The target is Protein NrdI from Bartonella henselae.

Its sequence: MGLIVYYSSATGNTEYFVSQLDQRLFKIDKKKPSMLVDEPYVLVVPTYADGEGKMAVPKAVIRFLNEDENRKLIRGVIGGGNRNFGRYYSLASKIIAEKCFVPCLYRFELRGTEEDIICVKKGLERFWKQLV

Our starting minibinder: QPPHFAPQGPPAQLNLIVQEVLKTGNFEEGLKKLEAFRKKYPDFDIQAIIDAVKAGDLALVEKRFEKMKDEYFKKDLGRQ

Co-folded model of the target and the binder:
Amino acid sequence: MGLIVYYSSATGNTEYFVSQLDQRLFKIDKKKPSMLVDEPYVLVVPTYADGEGKMAVPKAVIRFLNEDENRKLIRGVIGGGNRNFGRYYSLASKIIAEKCFVPCLYRFELRGTEEDIICVKKGLERFWKQLV
Amino acid sequence: QPPHFAPQGPPAQLNLIVQEVLKTGNFEEGLKKLEAFRKKYPDFDIQAIIDAVKAGDLALVEKRFEKMKDEYFKKDLGRQ
Repeated sequence: MGLIVYYSSATGNTEYFVSQLDQRLFKIDKKKPSMLVDEPYVLVVPTYADGEGKMAVPKAVIRFLNEDENRKLIRGVIGGGNRNFGRYYSLASKIIAEKCFVPCLYRFELRGTEEDIICVKKGLERFWKQLV
Repeated sequence: QPPHFAPQGPPAQLNLIVQEVLKTGNFEEGLKKLEAFRKKYPDFDIQAIIDAVKAGDLALVEKRFEKMKDEYFKKDLGRQ
């Protein structure tokens, strides 16, 4: 068992997904400017594409990762999205993986399927064991 | 055996190489892997890391890699 840090928009899709993983949860609150964690974690983040295909990592997630303490502890990222955005449906997780030098562990659509939950639970179980 | 984990991009691959050097101190194997990485990804500038590994200086390897990660994180994310 490990720590999941997540951001969820008003849709609630990401919150629905992570609540089924049987992990400890830490929610990024866009209204709190200085949230810190003190242990390794996997980040679960949604992607929302604008009409230009230019998708932002949610600003609250950027603020969270701007804290050096939080950035040093990220170990992987899982992306959520909507396949109606085409190839950009999980862009935020790809950007974070590249900028933080961590693997993108999984991508799911909307609130995820039962198969997504089963796969991610099994994958996280192995992932935590491999982290020294 | 999760079959849905995405392929790792160059930054994650580089992190694995560097962490192995830092953990084992095996500079020869590290240099071999870094040179293969550079050949595969020539636009990804890792010369500072290679120089530190050639010097056999673990503290320098760590310092330069942390600097690289900070620079990568701050690039473009401040536009939002």

Every structure and binding outcome here is a computed prediction, with no experiment behind it.

We begin with P2E/Q13M. Binder Pro2 grazes target Cys119, Gly123 and Arg126, while Gln13 has no lasting contact. Relative to the starting design, our reference, predicted binding probably deteriorates. Glu2 brushes target Leu105 and Tyr106 instead, Met13 stays free, and binder Phe44 leaves target Phe101. Other contacts form, so the cause is unclear.

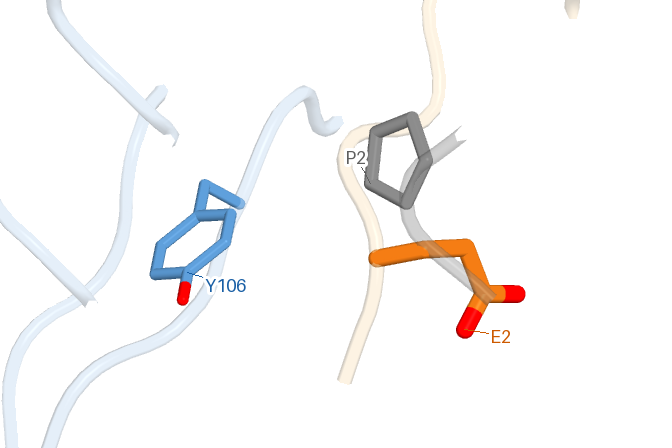
P2E near target Tyr106, with the old binder laid onto the new pose, the old side chain gray, the new one orange and the target blue. Here and below, any dashes link polar atoms that lie close in one sampled model; the discussion ignores those that don't recur across predictions.

Here we examine Q1T/P11L. Binder Gln1 has no regular partner, and Pro11, in helix 1, rests on target Glu98 and Phe101. Predicted binding is diminished. No reliable bound arrangement emerges, so there are no contacts to explain why.

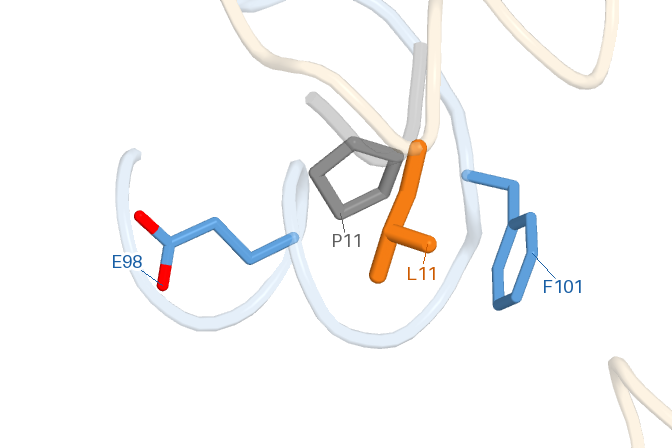
P11L with target Glu98 and Phe101.

P2E/P11W replaces both prolines we have met, one near target Gly123, the other on Glu98 and Phe101. Where these mutations are made, predicted affinity drops sharply. Again the binder cannot be placed with confidence. Leucine and tryptophan may fit position 11 poorly, though neither is tested alone.

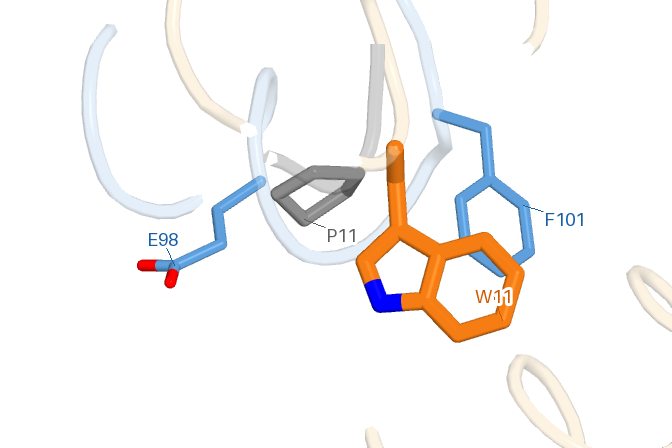
P11W with target Glu98 and Phe101.

Next is H4I/M68Q. Binder His4 lies against target Tyr106, and Met68, in helix 4, skims target Phe101. Relative to the reference, modelled binding persists about unchanged. Ile4 reaches target Tyr106, Val120 and Gly123, while Gln68 loses touch, so gains and losses may cancel.

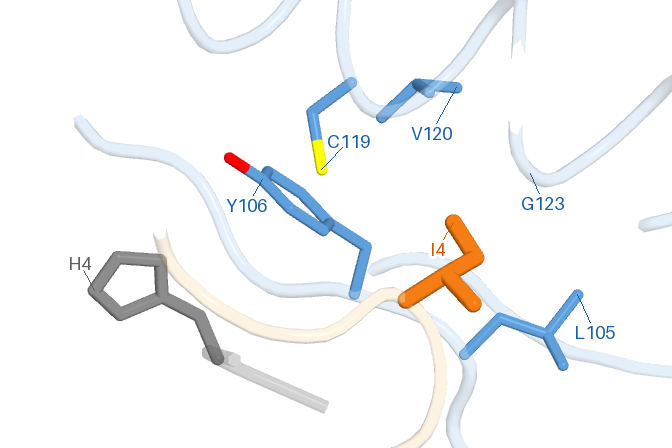
H4I near target Tyr106, Val120 and Gly123, with the old binder overlaid on the new pose.

Now consider H4F/Q8P, in the binder's opening loop, where His4 meets target Tyr106 and Gln8 brushes target Cys104. Predicted binding is enhanced, and this variant becomes the reference. Phe4 covers target Leu105, Tyr106, Val120, Gly123 and Leu124, Pro8 grazes target Pro103, and binder Phe5 gains a backbone hydrogen bond to target Leu105. An aromatic ring plausibly suits this hydrophobic patch, though proline may also help by stiffening the loop.

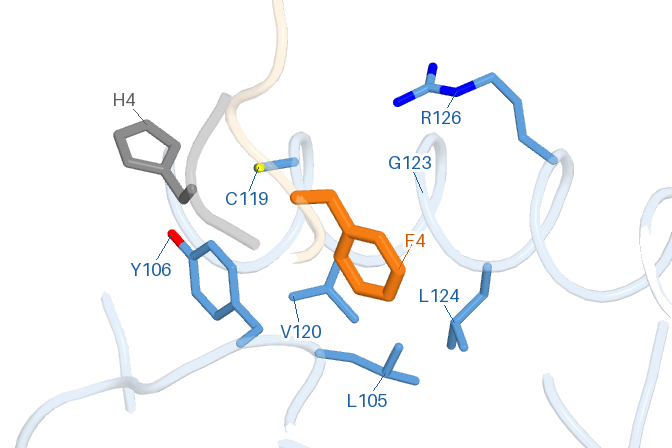
H4F with target Leu105, Tyr106, Val120, Gly123 and Leu124.

F4N/F73W takes that ring off its patch and changes Phe73, which in helix 4 meets target Leu65, Asn66, Arg71 and Cys100. With these mutations, predicted affinity climbs, and we keep both. Trp73 adds target Ile62 and Lys99 and hydrogen-bonds to Asn66, a mixed site that seems to suit a broad ring with a polar NH. Asn4 only skims target Cys119, but binder Phe5 takes over the vacated patch, probably cushioning the loss.

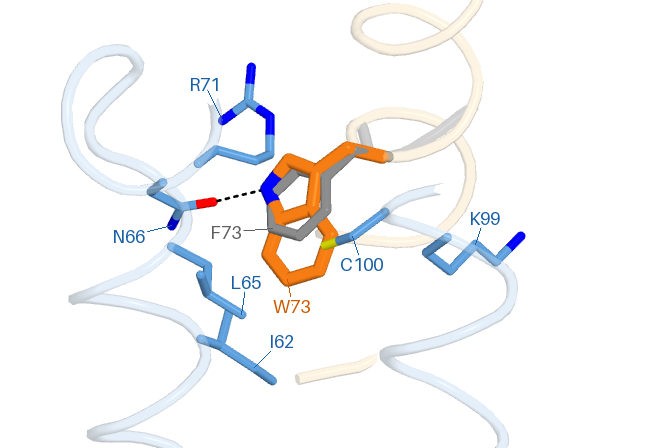
F73W with target Ile62, Leu65, Asn66, Arg71, Lys99 and Cys100.

Our next variant is Y72W/W73E. Binder Tyr72 leans on target Phe101, and Trp73 fills the site just described. Relative to the reference, predicted binding deteriorates severely, and no dependable pose is found. Putting a charge where a large ring met nonpolar surface is a likely cause, although Trp72 may contribute.

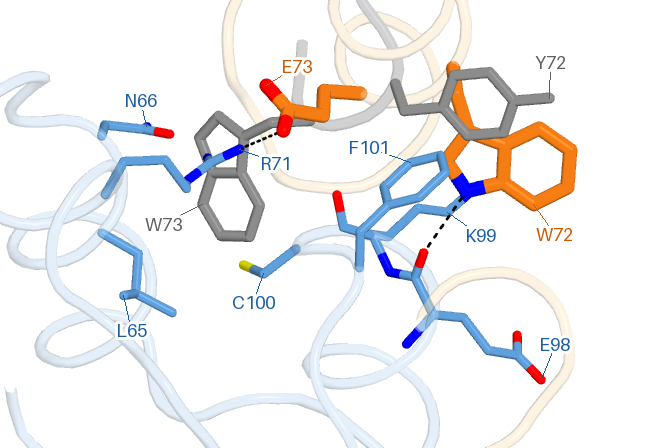
Y72W/W73E with target Leu65, Asn66, Arg71, Lys99 and Phe101.

Here we look at Q1N/A6I/M68L. Binder Gln1 is free, Ala6 shares a backbone hydrogen bond with target Leu105, and Met68 sits on target Phe101. Computed binding is essentially unaffected, so the reference stands. Ile6 keeps the bond and lies along target Cys104 through Arg107, Leu68 stays on Phe101, and Asn1 grazes target Gln130. The added contact brings no evident benefit.

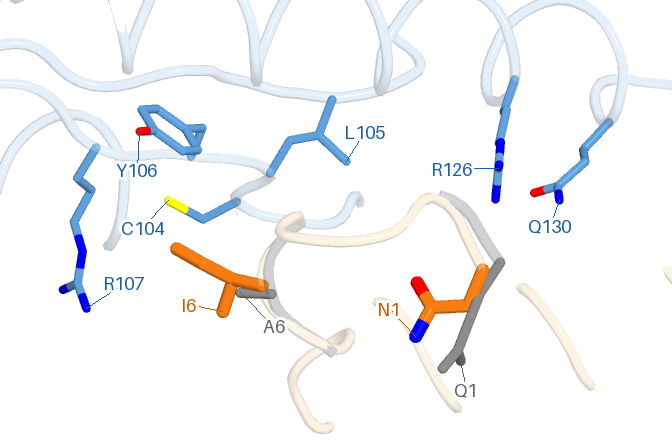
Q1N/A6I with target Cys104 through Arg107, Arg126 and Gln130.

N4F/M68I changes binder Asn4, lightly touching target Cys119, and Met68, on target Phe101. Where these are made, predicted affinity is preserved. Ile68 holds the same contact. Phe4 reclaims its patch, but binder Phe5 gives up target Leu105, Val120 and Gly123, suggesting that the rings compete and one is enough.

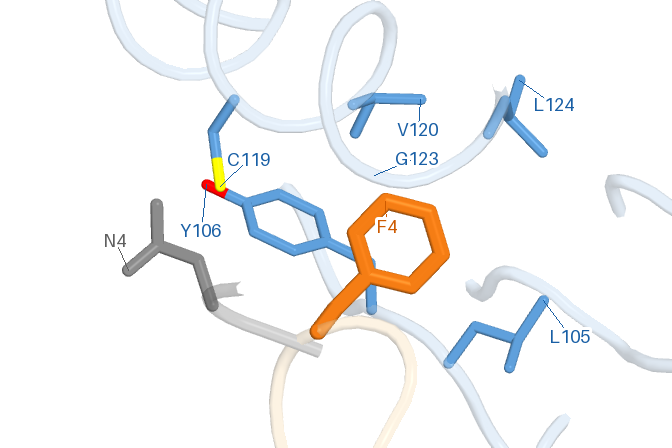
N4F with target Leu105, Tyr106, Val120, Gly123 and Leu124.

Then comes Q1N/D70E. Binder Gln1 is unengaged, while Asp70 forms a salt bridge with target Arg71, close to the negative target Asp68. Against the reference, expected binding stays about the same. Neither new residue holds a contact, so perhaps an attraction and a repulsion disappear together.

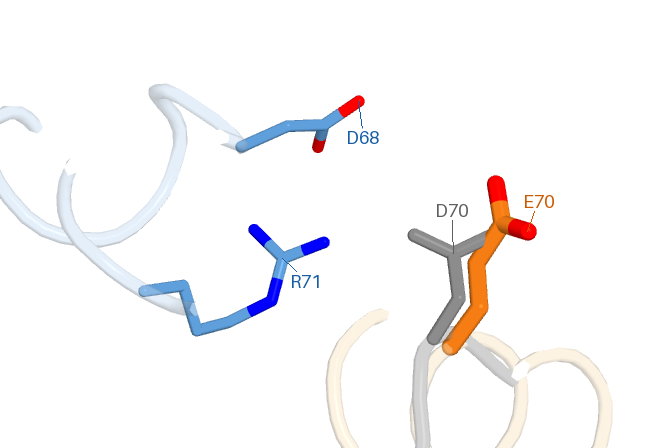
D70E with target Asp68 and Arg71.

Now we examine P2T/P8F. Binder Pro2 has no stable partner in this reference, and Pro8 skims target Pro103. Predicted binding is unaffected. Thr2 meets target Gly123 and hydrogen-bonds to Gln130, and Phe8 settles on target Pro103. Binder Phe5 loses target Val120, which may offset those gains.

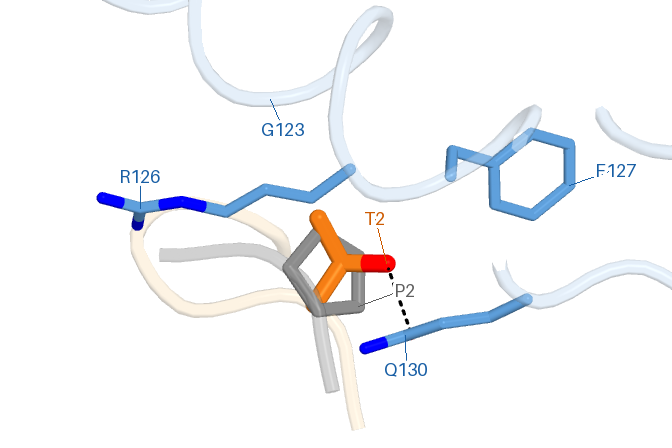
P2T with target Gly123, Arg126, Phe127 and Gln130.

P2L/P3E/F65T replaces two unengaged binder prolines and Phe65, which presses on target Phe101 from helix 4. With these changes, modelled affinity slips. Leu2 finds target Tyr106, and Glu3 brushes target Cys119 and Arg126. Thr65 makes no lasting contact, however, and binder Asn15 loses its hydrogen bond to the Phe101 backbone. A looser hold on that target residue is a plausible reason.

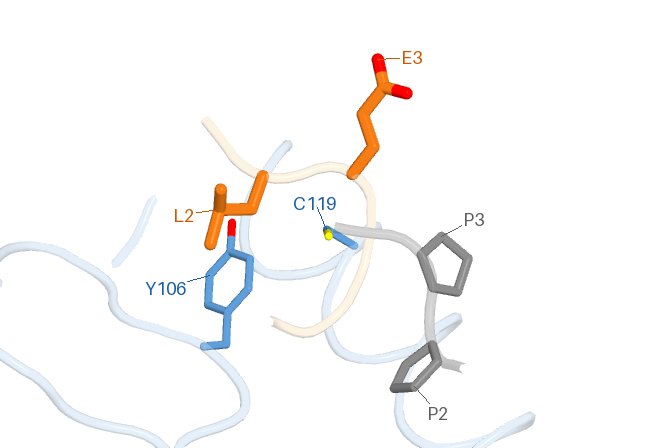
P2L/P3E near target Tyr106 and Cys119, with the old binder overlaid on the new pose.

We turn to A6E/A12T. Binder Ala6 bonds to the backbone of target Leu105, and Ala12, in helix 1, sits against target Val102 and Pro103. Relative to the reference, predicted binding deteriorates greatly. Glu6 gains a salt bridge with target Arg107 and Thr12 a hydrogen bond to the Val102 backbone, but the pose shifts and binder Phe5 loses much of its patch. The polar gains apparently cannot repay the lost hydrophobic packing.

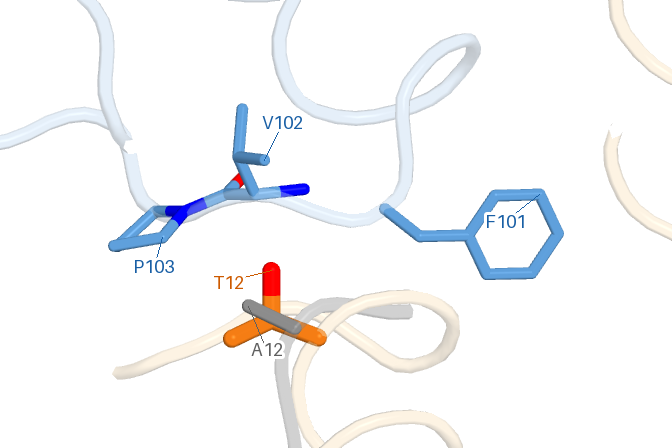
A12T with target Phe101, Val102 and Pro103.

Here the variant is F5M/A12M. Binder Phe5 covers the target patch around Tyr106 and Val120, and Ala12 touches target Val102 and Pro103. Predicted binding is greatly diminished. Met5 merely grazes target Cys104 and Leu105. Met12 keeps its neighbours, but the binder shifts and Ala6 loses its backbone bond. Removing the ring, crowding position 12, or both could be responsible.

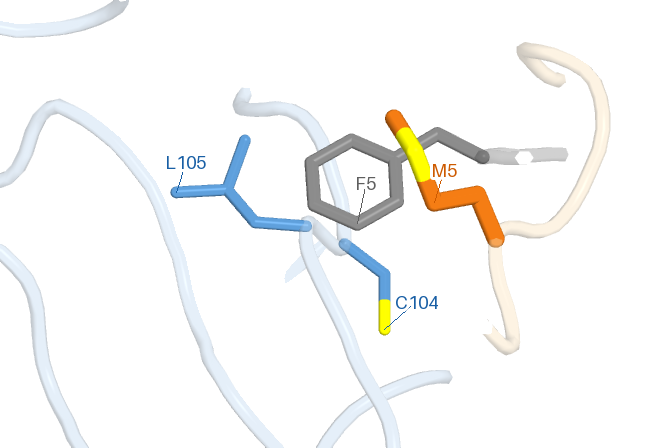
F5M near target Cys104 and Leu105, with the old binder overlaid on the new pose.

Q1N/A6I/L77Y alters the binder's free Gln1, its Ala6 beside target Leu105, and its Leu77, which skims target Ile62 and Asn66 from the closing loop. Where these are made, predicted affinity climbs slightly, giving a new reference. Asn1 brushes target Arg126, Ile6 again lines target Cys104 through Arg107, and Tyr77 rests on target Ile62 and Ile95. The first two mutations made no difference alongside M68L, which hints that tyrosine's longer reach helps.

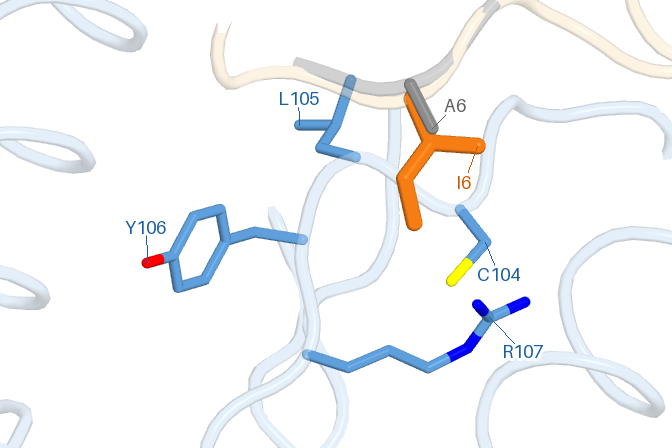
A6I with target Cys104, Leu105, Tyr106 and Arg107.

Next we have P11Y/E66W. Binder Pro11 contacts target Glu98 and Phe101, while Glu66, in helix 4, just reaches target Lys72. Relative to the reference, predicted binding improves, and both mutations carry forward. Tyr11 keeps proline's partners, and Trp66 spreads over target Asp68, Arg71 and Lys72. Binder Tyr72 also gains target Lys99, and Trp73 gains target Ile96, suggesting a closer fit for helix 4. Position 11 evidently can accept a large ring.

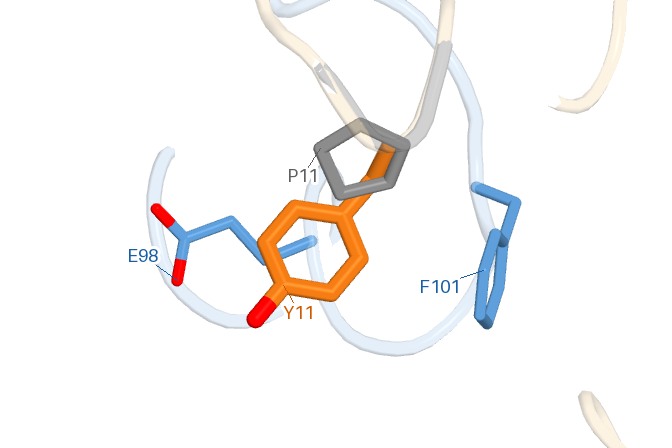
P11Y with target Glu98 and Phe101.

Consider now L14I/Y77L. Binder Leu14 grazes target Phe101, and Tyr77 lies on target Ile62 and Ile95. Computed binding is slightly diminished. Ile14 sits more firmly on Phe101, but binder Phe65 leaves it, and Leu77 trades the isoleucines for target Lys99. This fits a modest benefit from tyrosine, without isolating it.

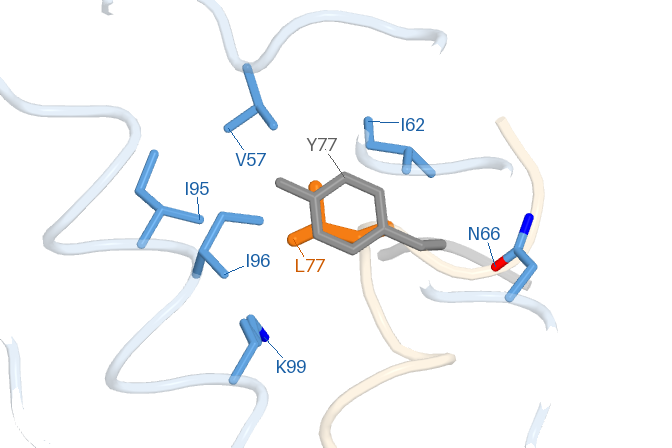
Y77L with target Ile62, Asn66, Ile95 and Lys99.

N4H/W66E changes binder Asn4, now against target Cys119, and Trp66, on target Asp68, Arg71 and Lys72. With both made, predicted affinity is preserved, and the reference stays. His4 keeps Cys119, while Glu66 has no steady partner. Trp66 thus looks dispensable, and Tyr11 may matter more, unless His4 is compensating.

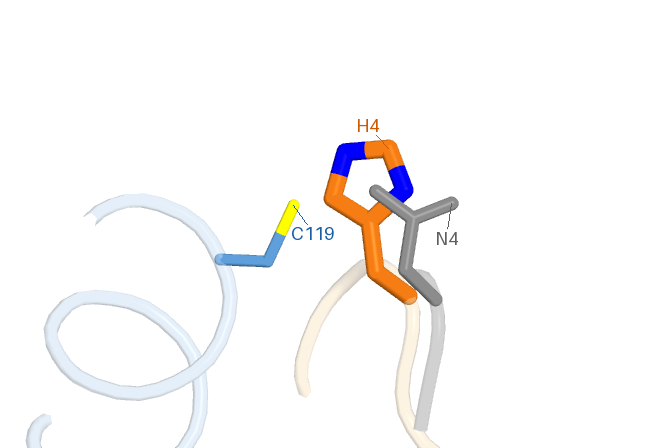
N4H with target Cys119.

We come to I6W/W66Y. Binder Ile6 runs along target Cys104 through Arg107, and Trp66 covers the same charged target residues. Against the reference, predicted binding deteriorates. Trp6 retains only target Leu105, including the backbone bond, while Tyr66 hydrogen-bonds to target Asp68 and touches Lys72. Since position 66 seems tolerant, a poor fit of tryptophan along the strand is the likelier cause.

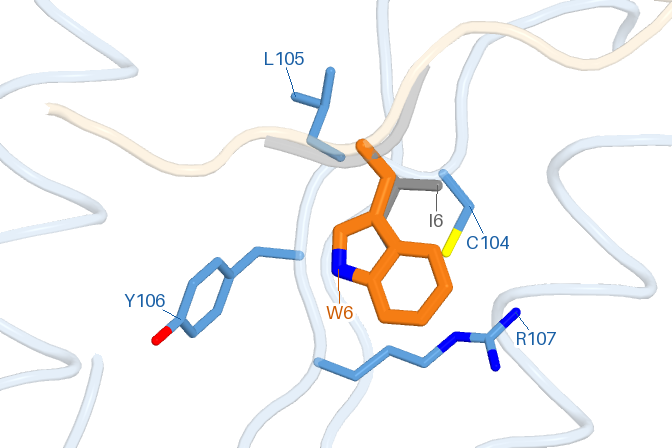
I6W with target Cys104, Leu105, Tyr106 and Arg107.

The best design therefore carries Q1N/H4N/A6I/Q8P/P11Y/E66W/F73W/L77Y. Its modelled interface is confident, and it is predicted to bind far better than the start.

Its sequence: NPPNFIPPGPYAQLNLIVQEVLKTGNFEEGLKKLEAFRKKYPDFDIQAIIDAVKAGDLALVEKRFWKMKDEYWKKDYGRQ

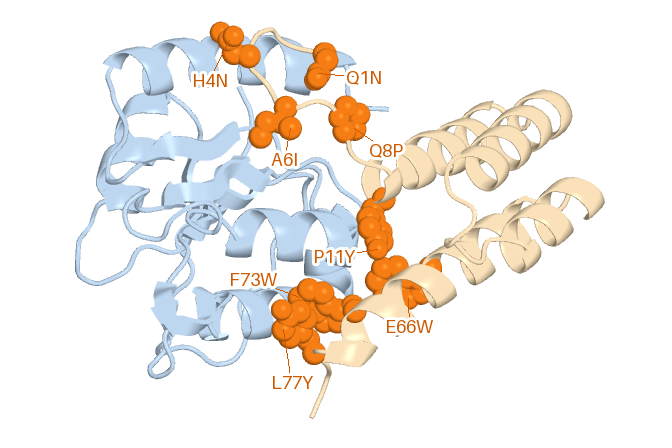
The whole final complex, with the target pale blue, the binder pale orange and side chains that differ from the start as orange spheres.

So what does this target want? The predictions favor hydrophobic coverage in three places. In the binder's opening loop, they favor one phenylalanine, at position 4 or 5, on the target patch around Tyr106, Val120 and Leu124, with a backbone hydrogen bond to target Leu105 and alanine or isoleucine at position 6. Around target Phe101, they favor a cluster of binder Tyr11, Asn15, Phe65 and Tyr72, with a small Ala12 alongside. Near target Ile62 and Asn66, they favor binder Trp73, with perhaps a little help from Tyr77.

They disfavor glutamate at binder position 6 or 73, tryptophan at 6, leucine or tryptophan at 11, larger residues at 12, and losing the rings at 5 or 65, although each warning comes from combined mutations. Extra contacts at the binder's first few residues bring little predicted benefit, and a new salt bridge or hydrogen bond appears a poor trade if the aromatic anchors move.